The target was a bacterial response regulator.

Target sequence: MTPKKVLIIDDEVDLVETIRFPLELEGFRVLAAYNGEEGLSQARNEHPDLILLDLMLPKLDGYKVCRLLKFDERYKHIPIFMLTAKTQEKDKILGKETGADEYFTKPFDIDELIAKIKSNLSI

Starting nanobody (VHH), numbered sequentially along the chain: QLQLVESGGGLVQAGGSLRLSCTASGSTRYMGWFRQGPGKEREFVAVISVGSGSTYYVDSVKGRFTISRDNAKNTLYLQMNSLKSEDTAVYYCAAVVKEGGAYILYWGKGTRVTVSS

Predicted starting complex, target first:
């Protein structure tokens, strides 16, 4: 069975590794990118099954990454879950307007995140 | 603050074995090993869930390394067999703890493994 691939795009290295552990233990293959340009490149080249995307990224911000992927027929099918420290309703609305599939505020419950990922991927 | 103390590193010939240990000063949700070779970035090696005992390994060590844990001693192990020169690195113990609604990653200071050809 080929493991589902999750790409994490977040410039906080320790946070990425904190999410990686539980994801890999659940059988996911995890890829990481630490800025928007790297994230976009990996999303296009590595064919992830789902993307966890931080809004506040160096080089190319998360809203732009999401828009570039969702407005491209080749990649718009990839689910994108936004992760952010922003808690305002306006930030959730903006995320949805760029095409994001889900929105989680930091700090988040990793068990809830994994459950939502599995549900989205029908596993 | 969680404390992680590694031991068991050393010099070993290629094909040999070593066993690394890491003792945690408190409860953890996940524990794992990372390594940093000369001139390289730190890379993931293996992880274990404290609760379920589930494990995961990077492909390059699969079948050669075994991660395990002694719950009574709160001690993490990495059994390294069939060692290769590319396994030469400082090995870091890492742990994830849930504190106050957040997940916090703690690092040990590392233990050096040198594999001579």
């Amino acid at each position: 069975m080929t493991p589902k691939k999750v790409l994490i795009i977040d410039d906080e290295v320790d946070l990425v590794e904190t999410i990686r552990f539980p994801l890999e233990l659940e059988g996911f293959r995890v890829l990481a990118a630490y800025n928007g340009e790297e994230g976009l490149s990996q999303a296009r080249n590595e064919h992830p099954d789902l993307i966890l995307l931080d809004l506040m990224l160096p080089k190319l911000d998360g809203y732009k990454v999401c828009r570039l992927l969702k407005f491209d027929e080749r990649y718009k099918h990839i689910p994108i879950f936004m992760l952010t420290a922003k808690t305002q309703e306006k930030d959730k609305i903006l995320g949805k307007e760029t095409g994001a599939d889900e929105y989680f505020t930091k700090p988040f419950d990793i068990d809830e995140l994994i459950a939502k990922i599995k549900s989205n991927l029908s596993i | 603050q969680l404390q992680l103390v590694e031991s068991g590193g050393g010099l070993v010939q290629a094909g040999g074995s070593l066993r690394l240990s890491c003792t945690a000063s408190g409860s953890t949700r996940y524990m794992g090993w990372f390594r940093q070779g000369p001139g390289k970035e730190r890379e993931f090696v293996a992880v274990i869930s404290v609760g379920s005992g589930s494990t995961y390994y990077v492909d390059s060590v699969k079948g050669r390394f075994t991660i395990s844990r002694d719950n009574a001693k709160n001690t993490l192990y990495l059994q390294m067999n069939s060692l290769k020169s590319e396994d030469t690195a400082v090995y870091y113990c890492a742990a994830v703890v849930k504190e106050g609604g957040a997940y916090i990653l703690y690092w040990g200071k590392g233990t050096r493994v040198t594999v001579s050809s």

All structures and binding outcomes described here were computed, and none was measured.

## Mutant 1: positions 30, 103 and 105

The first mutant combined Y to I at position 30, Y to F at position 103 and L to I at position 105. In the starting nanobody, which served as the parent, Y30 lay against target F21, P22 and L25, Y103 against target D109 and I110, and L105 against target D14. Predicted affinity was far lower, and no reliable binding pose emerged. Removing the ring of Y30 from a hydrophobic patch was a plausible cause, but the substitutions could not be judged separately.

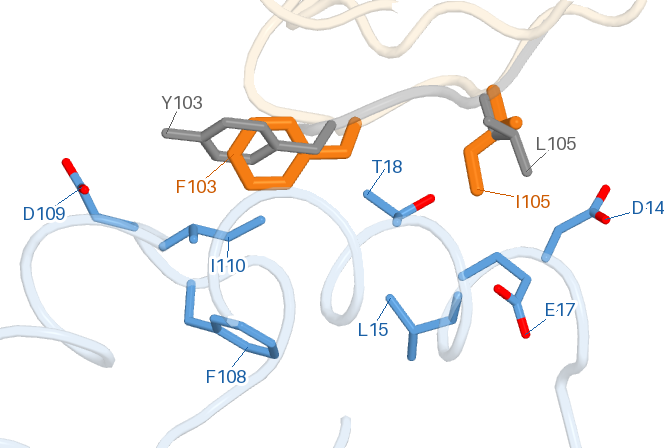
Y to F at position 103 and L to I at position 105, overlaid on the parent's pose, with old side chains gray, new ones orange and target residues, including D14, D109 and I110, blue. Dashes in these pictures mark polar contacts in a single prediction; the text counts only contacts that most of the models share.

## Mutant 2: position 96

V to I at position 96 enlarged a side chain that touched T18 and F21 on a target helix. The mutant performed about as well as the parent in silico and was not kept. Isoleucine reached the same residues, while binder Y30 lost contact with F21. The extra carbon apparently fitted without offering a net gain.

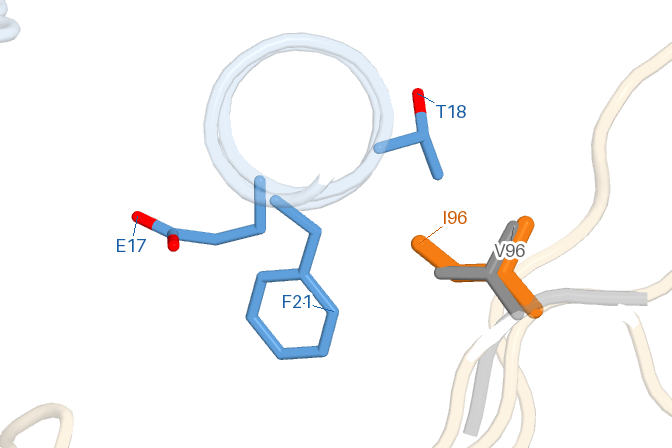
V to I at position 96, beside target E17, T18 and F21.

## Mutant 3: positions 29, 49 and 102

R to Y at position 29 was joined by S to Y at position 49 and A to L at position 102. Binder R29 had formed a salt bridge with target D111, while S49 and A102 only grazed target L25 and P107, respectively. The set was predicted to impair binding. The complex could not be modelled with confidence, so neither the lost charge nor the added bulk could be singled out.

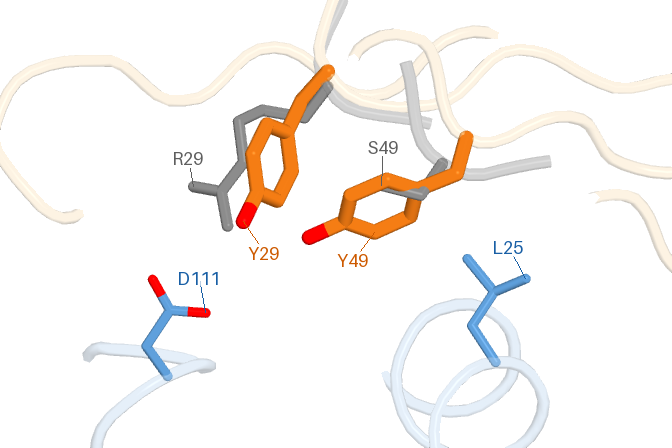
S to Y at position 49 and R to Y at position 29, with target L25 and D111.

## Mutant 4: position 56

Y to A at position 56 removed an aromatic ring that rested on target E24. This mutant outperformed the parent by a wide margin in silico and became the new parent.

Although smaller, A56 touched target L25 as well as E24. Binder F34 gained contact with target R20, and binder W107 with target E17. The tyrosine had probably held the nanobody off the helix, whereas a methyl group let it settle closer. That fit seemed to outweigh the costs: binder K98 lost its salt bridge to target D109, and binder E41 approached the like-charged target E38.

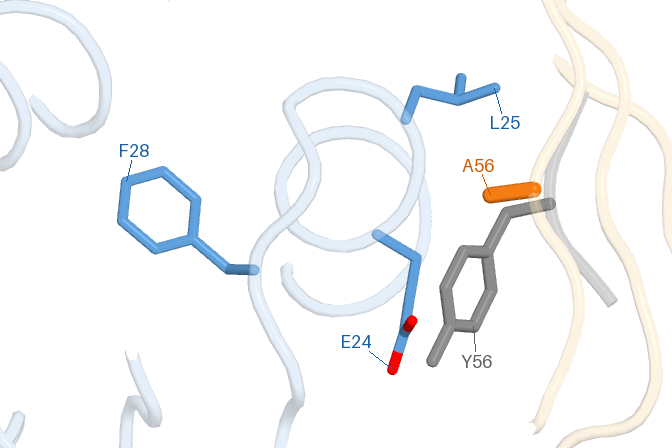
Y to A at position 56, near target E24, L25 and F28.

## Mutant 5: positions 48, 49 and 105

The substitutions were I to L at position 48, S to N at position 49 and L to W at position 105. I48 had no consistent partner, S49 brushed target L25, and L105 leaned on target D14. Together they were predicted to be very harmful, and no dependable pose was found. Tryptophan may have been too bulky beside the helix, although it was not tested alone.

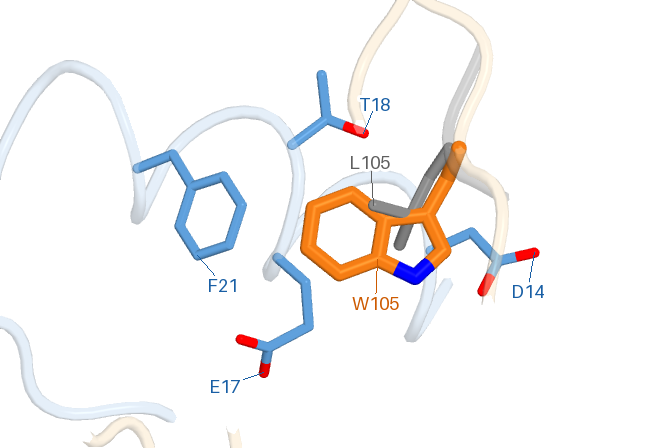
L to W at position 105, with target D14, E17, T18 and F21.

## Mutant 6: position 94

A to L at position 94 altered a small residue in contact with target F21. The mutant underperformed the parent in silico. L94 still met F21, but binder F34 lost target R20 and binder W107 lost target E17. Both contacts had arrived with A56, which suggested that leucine wedged the surfaces apart again.

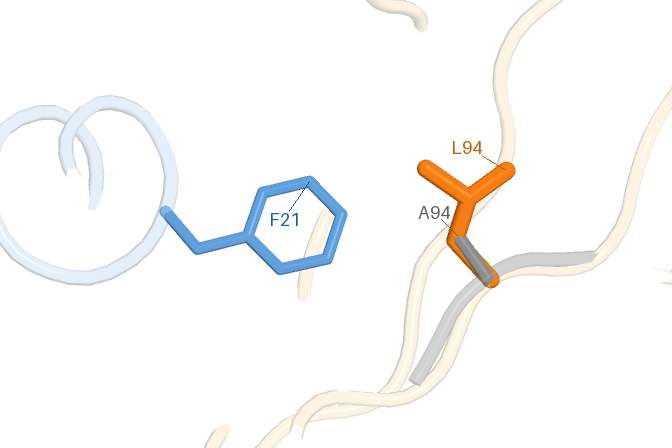
A to L at position 94, next to target F21.

## Mutant 7: position 103

Y to F at position 103 took the hydroxyl from a ring lying against target I110. The substitution was predicted to be harmless, and the parent was retained. F103 kept the I110 contact, and binder E41 no longer sat near target E38. The ring alone appeared sufficient for this nonpolar partner.

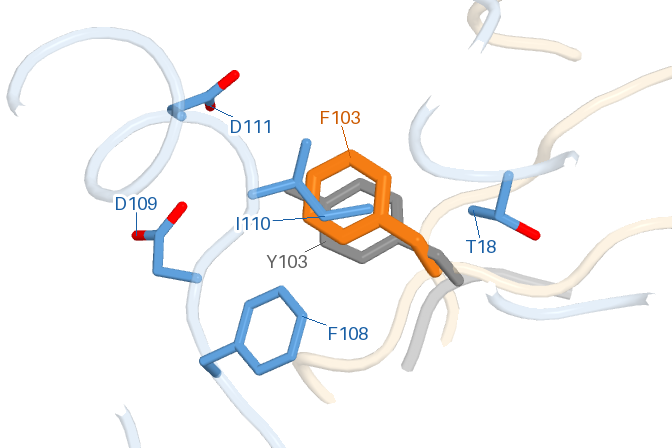
Y to F at position 103, with target T18 and F108 through D111.

## Mutant 8: positions 56, 96 and 103

This mutant carried A to Y at position 56, V to I at position 96 and Y to D at position 103. In the parent, A56 touched target E24 and L25, V96 target T18 and F21, and Y103 target I110. Predicted affinity fell sharply.

Y56 no longer reached L25, while I96 kept the valine's partners. D103 touched I110 and hydrogen-bonded to its backbone, but placed a negative charge near target D109. Elsewhere, binder Y30 lost F21 and binder F34 lost target R20, although binder K98 regained its salt bridge and binder A102 met target P107. Both bulk at position 56 and repulsion at position 103 could have contributed.

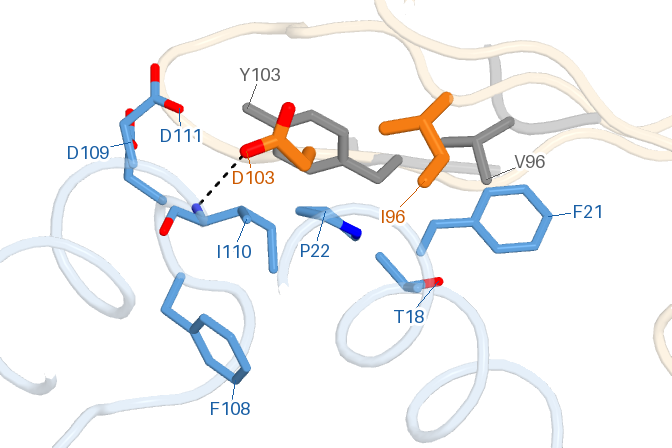
Y to D at position 103 and V to I at position 96, among target residues including T18, F21, D109 and I110.

## Mutant 9: positions 29, 30 and 94

R to H at position 29, Y to L at position 30 and A to F at position 94 were made together. Binder R29 had paired with target D111, Y30 had covered target F21, P22 and L25, and A94 had touched F21. The combination was predicted to impair binding severely and gave no trustworthy pose. Crowding at position 94 was a reasonable suspect, given the result with leucine there, as was the loss of the ring at position 30.

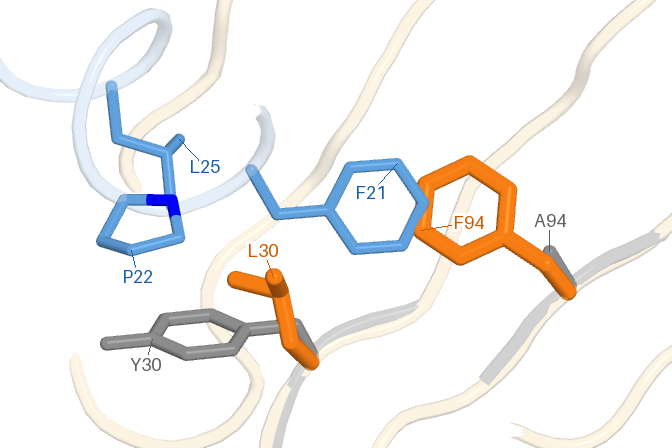
Y to L at position 30 and A to F at position 94, overlaid on the parent's pose, with target F21, P22 and L25.

## Mutant 10: position 29

R to H at position 29 was next made alone, replacing the salt-bridge partner of target D111. Predicted affinity hardly moved, and the parent stayed. H29 made no lasting target contact, and binder E41 was no longer close to target E38. The salt bridge thus seemed dispensable, which pointed to the other substitutions as the likelier problem in mutant 9.

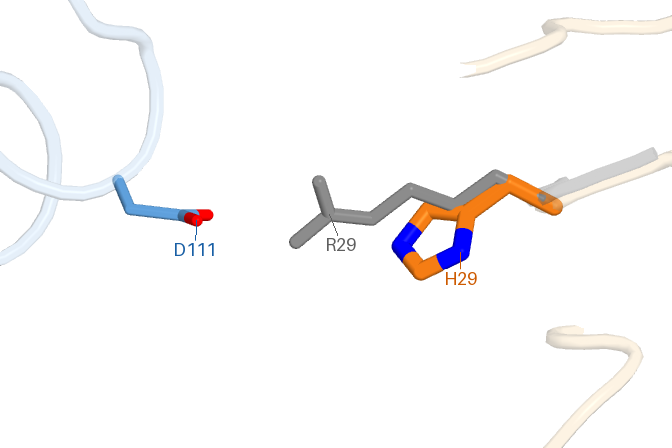
R to H at position 29, with target D111.

## Mutant 11: position 96

V to I at position 96, at the contact with target T18 and F21, was repeated with A56 present. The mutant matched the parent in silico and was not adopted. I96 preserved both contacts, but binder F34 lost target R20 and binder F44 lost F21, while binder E41 parted from target E38. Small losses and gains may have cancelled.

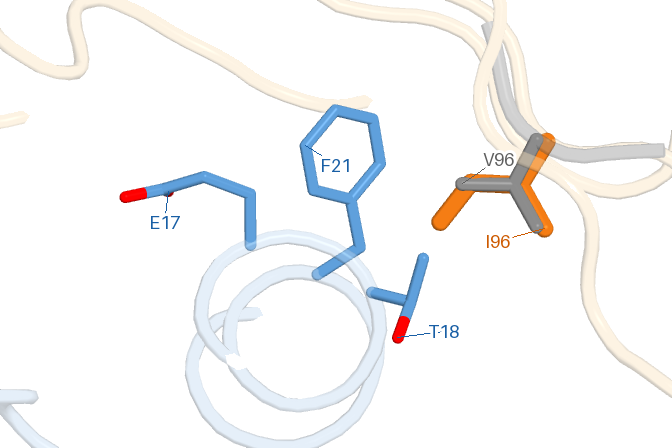
V to I at position 96, with target E17, T18 and F21.

## Mutant 12: position 29

R to K at position 29 conserved the positive charge that had paired with target D111. It was predicted to be neither helpful nor harmful, so arginine remained. Despite its charge, K29 found no stable partner, and binder E41 again moved clear of target E38. This supported the view that the salt bridge contributed little.

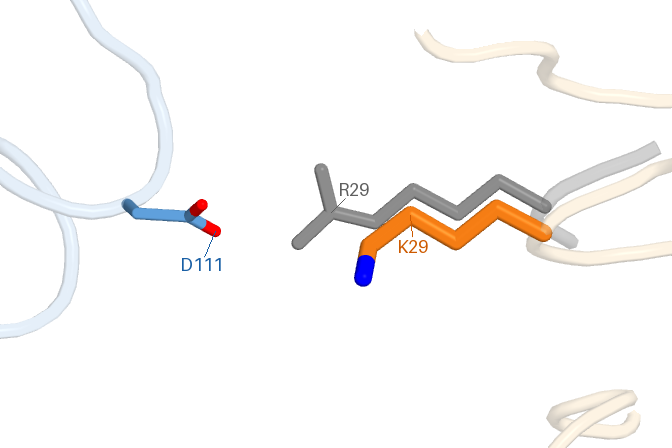
R to K at position 29, with target D111.

## Mutant 13: positions 48, 49 and 103

I to A at position 48 accompanied S to L at position 49 and Y to F at position 103. I48 had made no regular contact, S49 had skimmed target L25, and Y103 had rested on target I110. Predicted affinity was essentially unchanged, and the set was not carried forward. A48 and L49 only brushed L25, and F103 stayed on I110. Positions 48 and 49 were probably too peripheral for these nonpolar exchanges to matter.

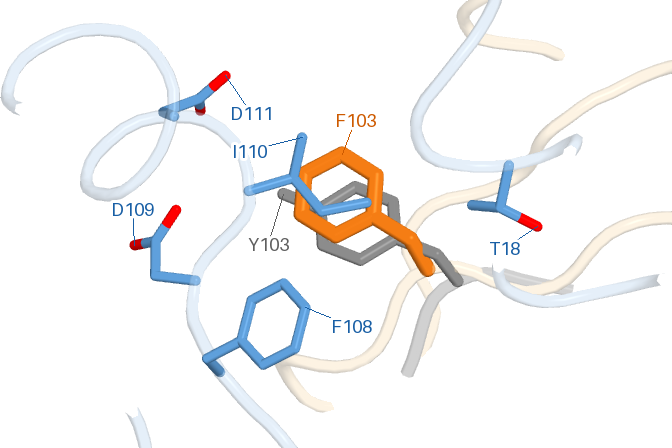
Y to F at position 103, near target F108, D109, I110 and D111.

## Mutant 14: positions 49, 100 and 103

Here S to D at position 49 and G to P at position 100 joined Y to F at position 103. S49 lay at the edge of target L25, G100 had no persistent partner, and Y103 touched target I110. Predicted affinity was higher, and this mutant became the parent.

The contacts did not explain the gain. D49, P100 and F103 behaved like their predecessors, and although binder E41 separated from target E38, it had also done so in neutral mutants. Because F103 alone had been neutral, D49, P100 or the combination was the likelier source. Proline might, for example, have stiffened the binding loop.

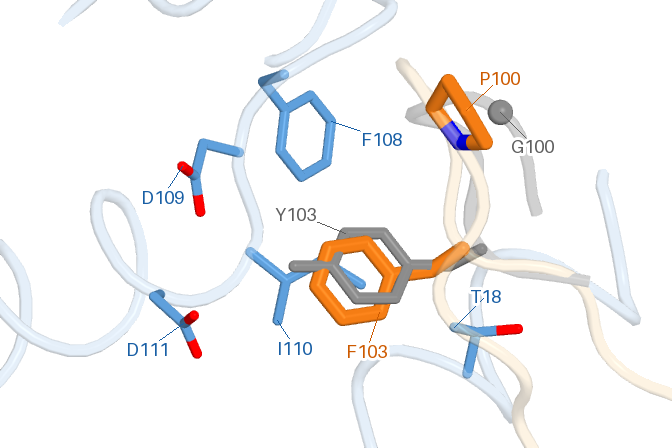
Y to F at position 103 and G to P at position 100, with target T18 and F108 through D111.

## Mutant 15: position 30

Y to R at position 30 replaced the ring that spanned target F21, P22 and L25. In silico the mutant greatly underperformed the parent, and no convincing complex was obtained. A flexible, charged side chain was presumably a poor cover for this nonpolar patch. Mutants 1 and 9 were also consistent with a need for the ring, but only this one isolated the position.

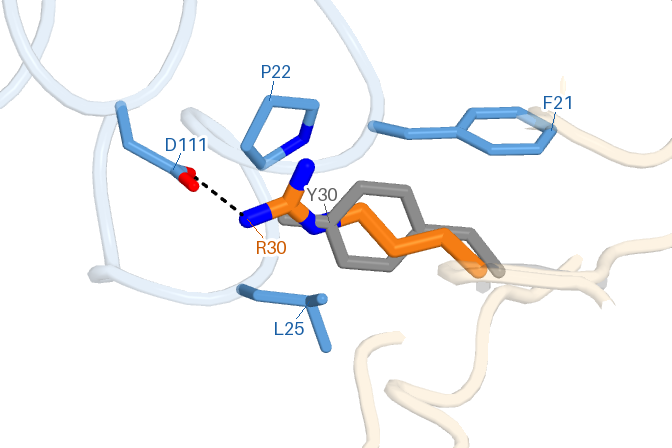
Y to R at position 30, with target F21, P22, L25 and D111.

## Mutant 16: position 56

A to Y at position 56 restored the original residue where alanine touched target E24 and L25. The reversal was predicted to be highly harmful. Y56 contacted only E24, binder F34 and F44 both lost target R20, and a salt bridge between binder D59 and target R29 disappeared. Mirroring mutant 4, the result strengthened the inference that a large residue here disturbed the fit well beyond its own site.

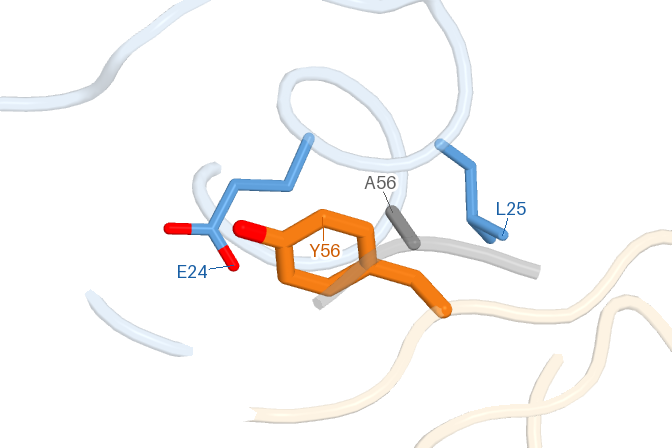
A to Y at position 56, beside target E24 and L25.

## Mutant 17: position 29

R to T at position 29 put a short, branched residue in place of the binder arginine paired with target D111. Predicted affinity was lower. T29 had no sustained target contact, but neither had histidine or lysine, so the missing salt bridge alone did not account for the decline. Threonine may have altered the loop's shape, or the newer parent may have been less tolerant.

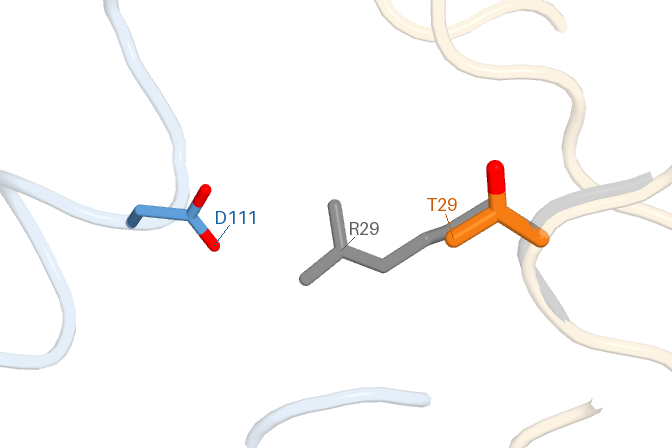
R to T at position 29, with target D111.

## Mutant 18: position 47

V to W at position 47 enlarged a residue seated against target F21 and L25. The substitution was predicted to impair binding greatly, and the nanobody could not be placed reliably. The indole ring probably could not fit the space that valine occupied.

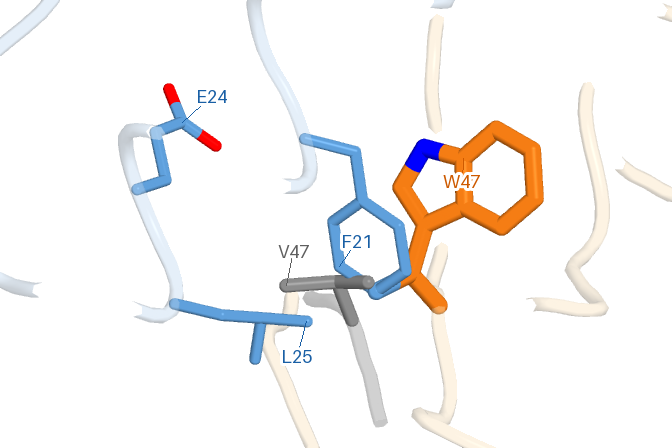
V to W at position 47, with target F21, E24 and L25.

## The final design

The best design was mutant 14, which carried S to D at position 49, Y to A at position 56, G to P at position 100 and Y to F at position 103. It far outperformed the starting nanobody in silico, although its interface was modelled with only moderate confidence.

Final sequence: QLQLVESGGGLVQAGGSLRLSCTASGSTRYMGWFRQGPGKEREFVAVIDVGSGSTAYVDSVKGRFTISRDNAKNTLYLQMNSLKSEDTAVYYCAAVVKEPGAFILYWGKGTRVTVSS

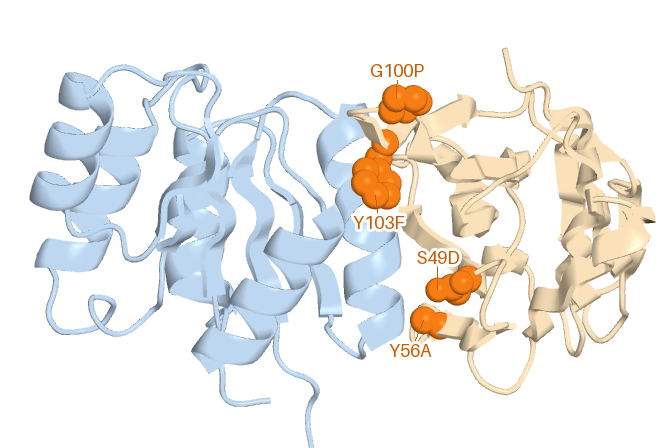
The whole final complex, with the target pale blue, the binder pale orange and side chains that differ from the start shown as orange spheres.

The predictions favored a close hydrophobic fit around F21 and L25 on the target helix. Binder Y30, F34, F44, V47, A94 and V96 surrounded F21, while Y30, V47 and A56 met L25. Binder L105 and W107 extended the interface to target D14, with W107 donating a hydrogen bond, and F103 covered target I110. Salt bridges joined binder D59 to target R29 and binder R29 to target D111, although histidine or lysine could replace that binder arginine.

The preferred side chains were tyrosine at position 30, tyrosine or phenylalanine at 103, alanine at 56 and 94, valine at 47, and valine or isoleucine at 96. D49 and P100 were supported only as part of a combination. The predictions argued against arginine at position 30, threonine at 29 and, less certainly, an acidic residue at 103. Above all, they disfavored added bulk at positions 47, 56 and 94, where compact side chains appeared to let the rest of the binder reach the helix.